# Side-chain replacements in a nanobody against YtxJ

The target was the bacillithiol system redox-active protein YtxJ from Flavobacteriales.

Target sequence: MGLFSNKQKTAFPWVKLTSSEQLQELLQSSETKPVLLFKHSTRCSISSMALNRFENQMDPEKATCVYLDLLVYRSLSNEIEALTGVQHQSPQAILISNHKVIYTETHNGISASDILKLI

Starting nanobody, numbered sequentially along the chain: QVQLQESGGGLVQPGGSLRLSCAASGDILYINTMGWYRQAPGHQRELVAVKKLIGSAKYTESVKGRFTISRDNARKMVYLQMNSLKPEDTAVYYCNAEPLKIGIDPPRSDDYWGQGTQVTVSS

Predicted starting complex, target first:
Amino acid sequence: MGLFSNKQKTAFPWVKLTSSEQLQELLQSSETKPVLLFKHSTRCSISSMALNRFENQMDPEKATCVYLDLLVYRSLSNEIEALTGVQHQSPQAILISNHKVIYTETHNGISASDILKLI
Amino acid sequence: QVQLQESGGGLVQPGGSLRLSCAASGDILYINTMGWYRQAPGHQRELVAVKKLIGSAKYTESVKGRFTISRDNARKMVYLQMNSLKPEDTAVYYCNAEPLKIGIDPPRSDDYWGQGTQVTVSS
């Protein structure tokens, strides 16, 4: 009973990144609201654990939270590396505010509480 | 290297229309802002219109309602539709592109400029 927990608060409001044009628009929007890029590999248990932990701790009103599926859209991760100078890792979180990278972490180092302290 | 290529200038009678086009090409990943500036003889270069990826366009007051800027972000193109042209619109029109620079300590971006295209409005 209730095991599906299909209440509205079970869905984290990710913006799914699927195109280069969308990436440009999101990065420009960092002028007004921080953008958190979360790179996730769906085949990786470390990545899934990091994602679940982040979703449980993050306040989605404090940043535009962007999800990148690395199995489908690895090319966009390469674009992010070329643009930001932050070497690709999986999983990885990159926080951008007003065009500056102000946080980057990987694997078990990804911490929503640390991100929230910066914004 | 980044190049801006303008086209569409020319001679037109008062009340006429022209459409300027500008393409950015070369080694630029992303363009944050594109726009048009103009310079008449003996005057400083002035803003005409600018457009970011997101948000409303901005126009200098003397062209509001007559000029329309638009962008094709996928092709890195910007356009200026100029209607109801007046003799005071006579100038060299320059395309401008501000690259999007992201990083831990990003440098202040230097804009890119076209060589200009002449617009002449005369009776």

All structures and effects described here were computed with a structural model and remain untested by experiment.

## The binding loops and the target's helices and strands

Leu29Val/Ile104Phe appeared beneficial to predicted binding, and this mutant became the working design. In CDR3, Ile104 had touched only target Val101, whereas the phenylalanine also reached Val86 and Thr104. In CDR1, the shorter Val29 gave up leucine's packing against target Ala82 and Leu83, and binder Ile102 lost target Leu83 too. The ring's wider coverage plausibly outweighed these losses, although neither replacement was tested alone.

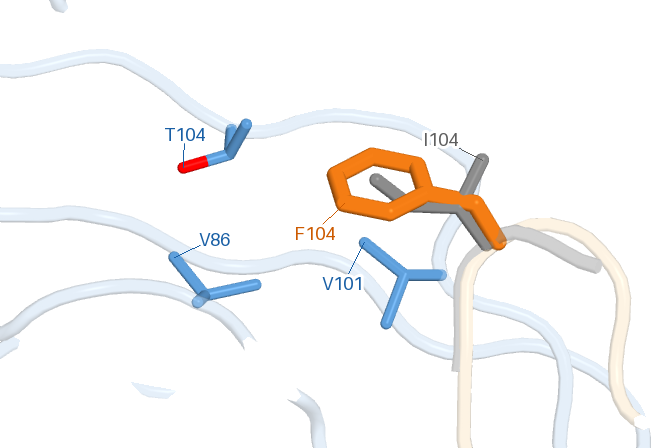
Ile104Phe beside target Val86, Val101 and Thr104, with the old side chain gray, the new one orange and target residues blue. Only one of the repeated predictions is pictured each time, with dashes for its possible hydrogen bonds; a bond that most other predictions lack is treated as absent in the text.

With Ile28Val/Ile54Val/Asp105Glu on the binder, predicted binding went down against the working design. Positions 28 and 105 made no lasting contact before or after. In CDR2, Val54 kept isoleucine's packing on target Glu25 and its backbone hydrogen bond to target Gln28, so the contacts did not explain the decline.

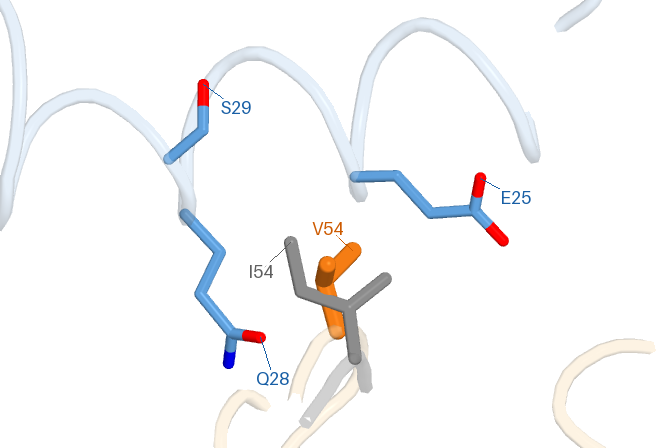
Ile54Val near target Glu25, Gln28 and Ser29.

What Tyr30Ile/Ile54Thr/Ile102Leu did to modelled binding was weaken it greatly, and the nanobody could no longer be placed reliably. Tyr30 had rested against target Gln24 and Leu83 and made a hydrogen bond to Glu79, which an isoleucine side chain cannot form. Ile102 had nestled among target Leu27, Thr84, Ile96 and His99, where leucine's different branching may have fitted poorly.

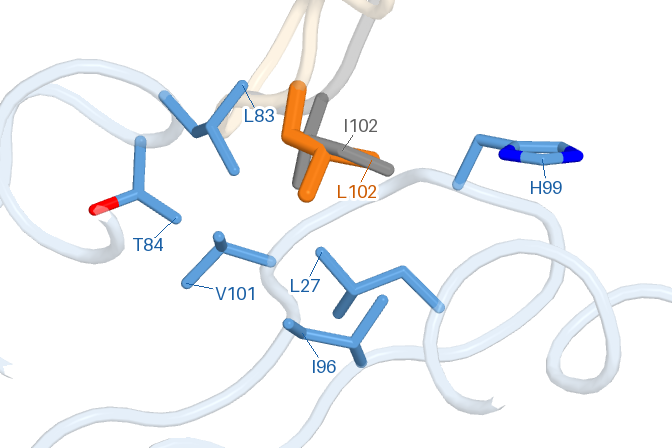
Ile102Leu among target Leu27, Thr84, Ile96 and His99.

## Around target Gln28 and His99

Tyr30Phe/Asn32Ser/Pro106Arg appeared highly detrimental to predicted binding, leaving the complex uncertain. Phenylalanine lacked Tyr30's hydroxyl, and serine was shorter than Asn32, which had hydrogen-bonded to target Gln28 and Glu31. Arginine brought a positive charge where Pro106 had lain against target Lys100. Any of these could have contributed.

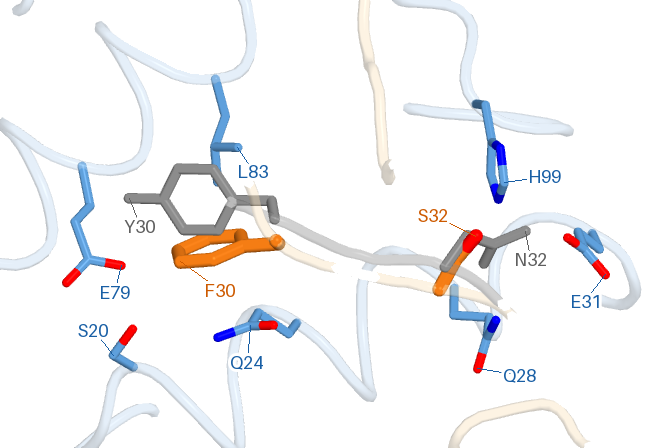
Tyr30Phe and Asn32Ser with target Gln24, Gln28, Glu31, Glu79 and Leu83.

Ile31Glu/Asn32Gln/Ile54Trp sent computed binding far below that of the working design, with no dependable binding geometry. Ile31 had only grazed target Gln24, and glutamate added a charge near an already acidic helix. The longer Gln32 may have misplaced its amide, while tryptophan may have crowded target Glu25 and Gln28.

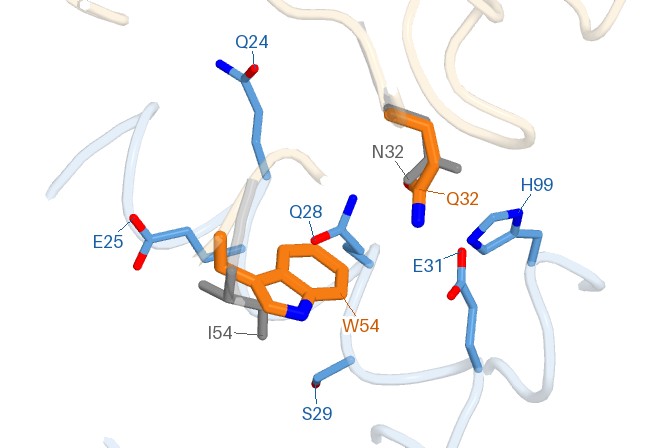
Ile54Trp and Asn32Gln, overlaid on the earlier design's pose, near target Glu25, Gln28 and Glu31.

The predicted effect of Leu53Val/Ile102Pro was to weaken binding severely, and no trustworthy complex emerged. Leu53 had spanned target Gln24, Glu25 and Gln28, a long reach for valine. Proline replaced the well-packed Ile102 and probably constrained the backbone beside binder Gly103, which had hydrogen-bonded to the target's main chain.

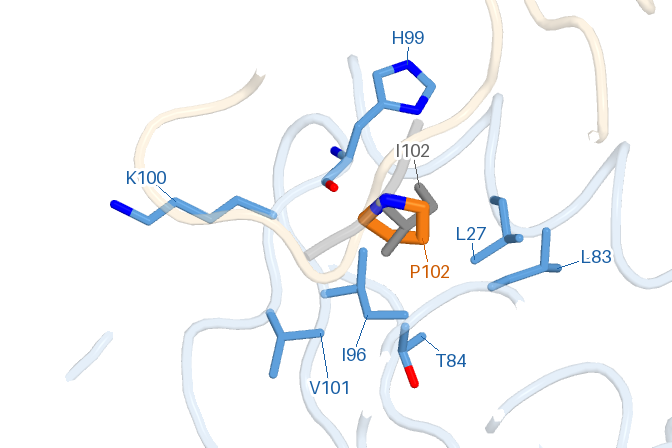
Ile102Pro among target Leu27, Thr84, Ile96 and His99.

Tyr30Arg/Asn32Lys appeared very harmful to modelled binding, and the nanobody's position became unclear. Positive charges might have seemed suited to target Glu79 and Glu31, the partners of Tyr30 and Asn32. However, long, flexible side chains may have been poor substitutes for a packed ring and a compact amide.

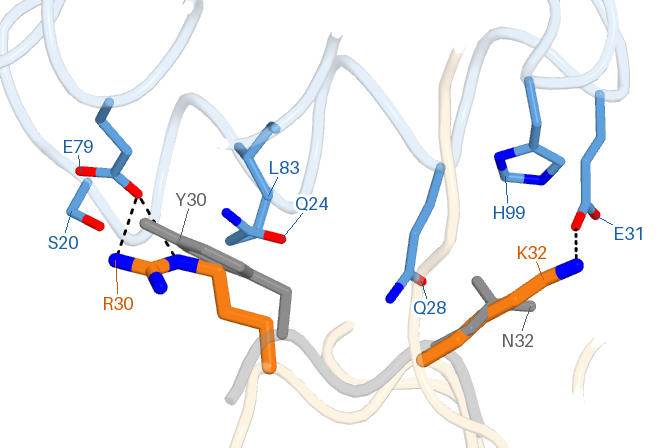
Asn32Lys and Tyr30Arg with target Gln28, Glu31, Glu79 and Leu83.

## CDR2 on the helix and CDR3 along the strand

With Leu53Ile/Ile102Leu/Phe104Thr, predicted binding fell steeply from the working design, and no arrangement was convincing. The first two replacements preserved size but moved a branch point at closely packed sites. The small, polar Thr104 was unlikely to cover target Val86, Val101 and Thr104 as the ring had.

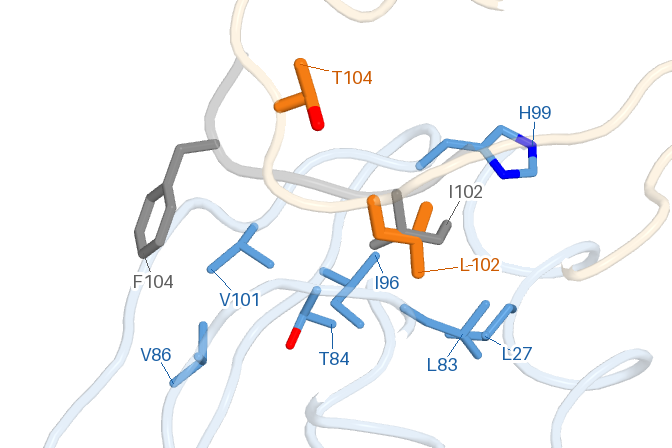
Ile102Leu and Phe104Thr against target Leu27, Thr84, Val86, His99 and Val101.

What Tyr30Ala/Ile54Arg/Pro106Asn did to computed binding was weaken it. Ala30 still touched target Gln24 but lost Leu83 and the hydrogen bond to Glu79, and Asn106 let go of target Lys100. Arg54 preserved the contacts with target Glu25 and Gln28, while binder Val29 picked up target Leu83. The losses at 30 and 106 offered the likeliest explanation.

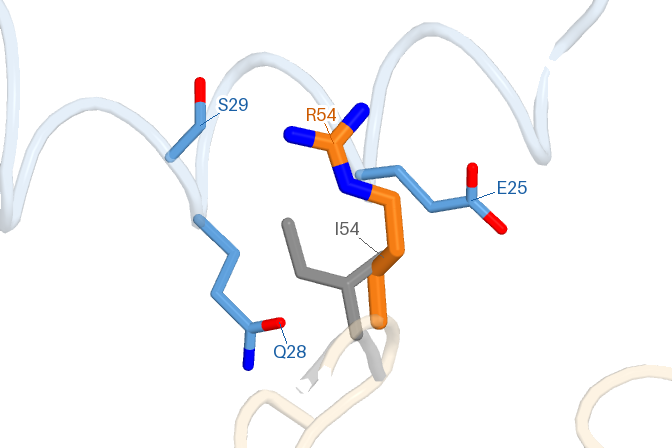
Ile54Arg near target Glu25, Gln28 and Ser29.

Asn32Gln/Ile54Asn appeared strongly detrimental in the prediction, which gave no reliable complex. An extra methylene at 32 could have upset the hydrogen bonds to target Gln28 and Glu31, and Asn54 offered less nonpolar surface to lay against target Glu25.

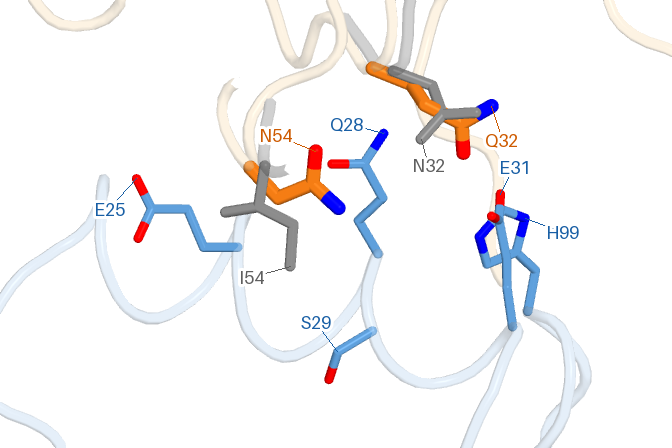
Asn32Gln and Ile54Asn beside target Glu25, Gln28 and Glu31.

Lys52Arg/Phe104Leu left expected binding far below the working design's and the docking unresolved. Lys52 had lain against target Gln28 and formed a salt bridge with Glu31. Arginine kept the charge, but its broader tip may have fitted badly. Leucine kept position 104 hydrophobic but gave up the flat aromatic face.

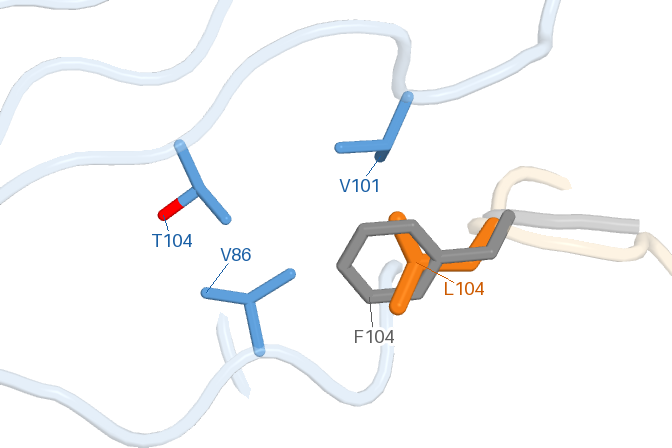
Phe104Leu beside target Val86, Val101 and Thr104.

The modelled effect of Tyr30Ile/Ile102His/Gly103Trp was to weaken binding drastically, with no credible placement. Besides the loss of Tyr30's ring, polar histidine replaced an isoleucine in a largely nonpolar site. Gly103 had made backbone hydrogen bonds with target His99 and Val101, a close approach that probably left little room for tryptophan.

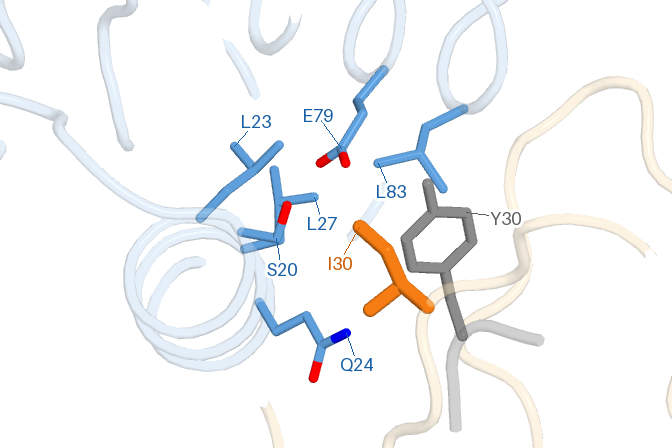
Tyr30Ile near target Gln24, Glu79 and Leu83.

Lys52Arg/Gly103Arg appeared very damaging to predicted binding, and the bound geometry was again doubtful. A large side chain at 103 may have disrupted the backbone pairing. Both mutants carrying Arg52 fared badly, however, so a disturbed salt bridge to target Glu31 was also plausible.

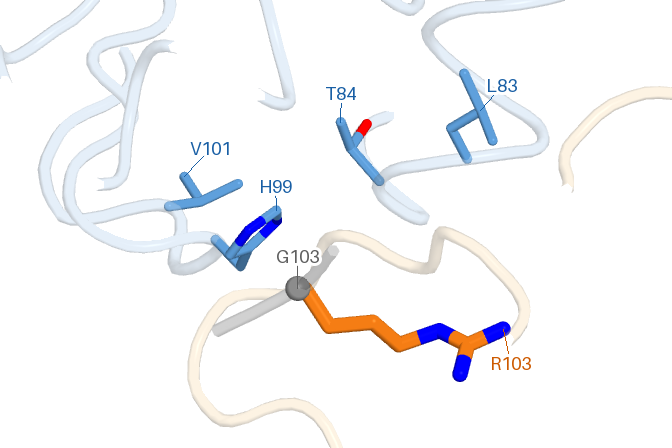
Gly103Arg near target Leu83, Thr84, His99 and Val101.

## CDR1 and the flanks of CDR3

With Ile28Val/Pro99Val/Asp105Glu on the binder, predicted binding rose far above that of the working design, which this mutant replaced. Val28 settled against target Glu79, Ala82 and Leu83, whereas Ile28 had made no stable contact. Binder position 99 stayed off the target, and Glu105 only brushed target Lys100.

Contacts shifted across CDR1. Val29 gained a backbone hydrogen bond to target Gln24, while Tyr30 traded target Leu83 for Leu27 and bonded to the backbone of Gln28. Binder Asn32 lost its bonds to that glutamine. Ile28Val and Asp105Glu had earlier lowered predicted binding alongside Ile54Val, so the difference lay in replacing Pro99, retaining Ile54, or both. Removing the proline may have let the loops resettle, but no mutant isolated this.

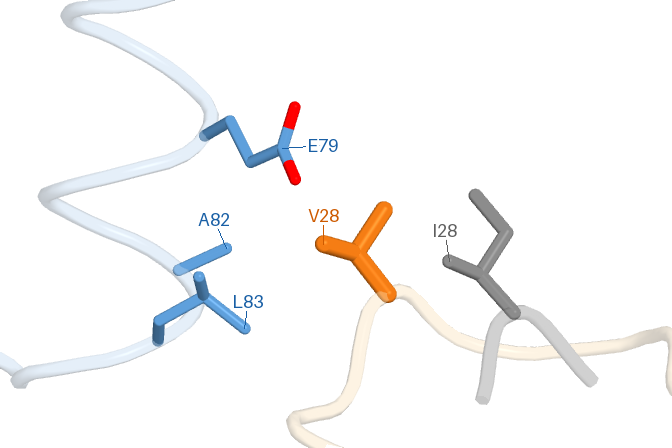
Ile28Val beside target Glu79, Ala82 and Leu83.

What Leu53Phe/Phe104Val/Pro107Gly did to computed binding was weaken it sharply relative to the new working design. Phe53 reached target Glu21 and kept its backbone bond to Gln28 but no longer packed against that residue, and framework Asn73 lost target Glu21. Val104 held only target Val101. Gly107 gave up proline's contact with target His99, although binder Pro106 regained target Lys100. Thinner packing and a looser CDR3 may both have mattered.

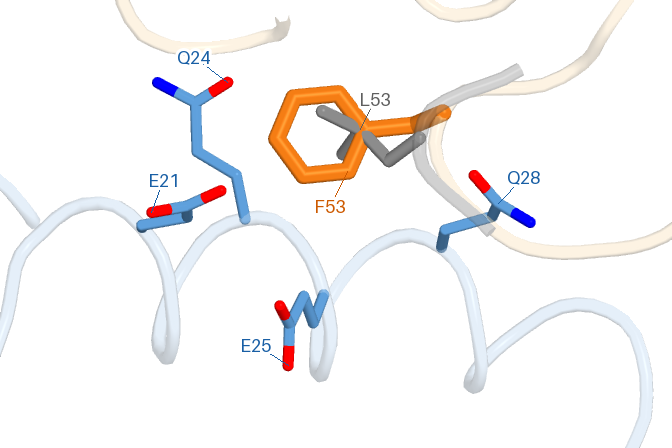
Leu53Phe with target Glu21, Gln24, Glu25 and Gln28.

Ile31Arg/Pro107Thr appeared highly detrimental to modelled binding, yielding no well-defined complex. Ile31's marginal contact with target Gln24 explained little, though the residue may have supported the shape of CDR1. Threonine removed the rigid proline ring that had leaned on target His99.

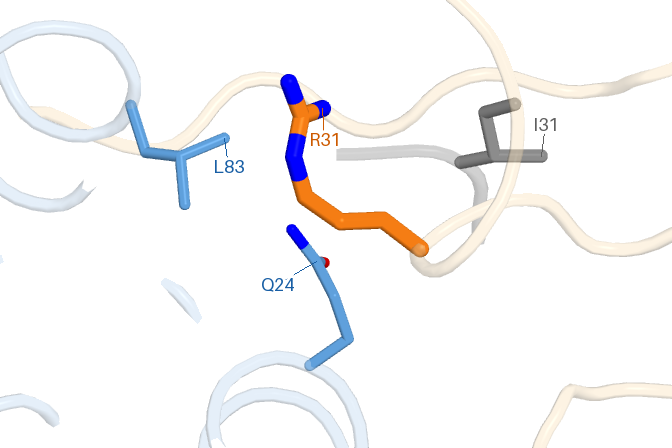
Ile31Arg near target Gln24 and Leu83.

Tyr30Arg/Phe104Trp took predicted binding far down from the working design, and the nanobody's placement was unreliable. Tyr30 had by then packed against target Gln24, Leu27 and His99, with hydrogen bonds to His99 and the Gln28 backbone, a network arginine was unlikely to reproduce. Tryptophan kept position 104 aromatic but may have been too large.

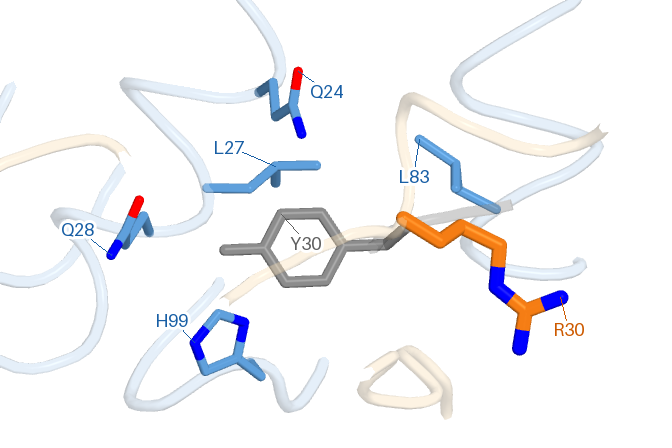
Tyr30Arg among target Gln24, Leu27, Gln28 and His99.

## The whole interface

The best design carried Ile28Val/Leu29Val/Pro99Val/Ile104Phe/Asp105Glu. It was predicted to bind far better than the starting nanobody, with moderate confidence in its modelled interface.

Final sequence: QVQLQESGGGLVQPGGSLRLSCAASGDVVYINTMGWYRQAPGHQRELVAVKKLIGSAKYTESVKGRFTISRDNARKMVYLQMNSLKPEDTAVYYCNAEVLKIGFEPPRSDDYWGQGTQVTVSS

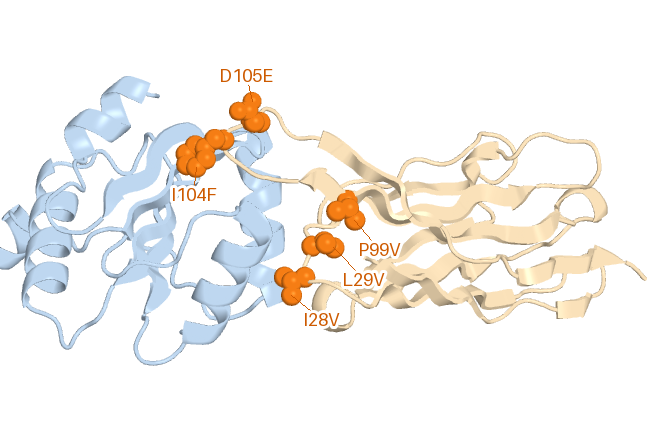
The final complex, with the target pale blue, the binder pale orange and side chains that differ from the start as orange spheres.

Against the target's helices, the predictions favored a binder with a compact valine at 28, a tyrosine at 30 for both packing and hydrogen bonding, and a lysine at 52 paired with target Glu31. Aliphatic Leu53 and Ile54 completed this side, their backbones bonded to target Gln28. In CDR3, the predictions favored a branched isoleucine at 102, a glycine at 103 pairing with the backbone of target Val101, and a phenylalanine at 104 over target Val86, Val101 and Thr104. Binder Leu100 and Pro107 added nonpolar contact with target His99, and valine in place of proline at binder position 99 accompanied the largest gain.

The predictions disfavored mutants that removed Tyr30, put bulk at 103, shrank or enlarged Phe104, or introduced arginine around the interface. Even conservative replacements at 52, 53, 54 and 102 occurred only in losing mutants. Because every mutant combined replacements, these preferences applied more firmly to the combinations than to any single side chain.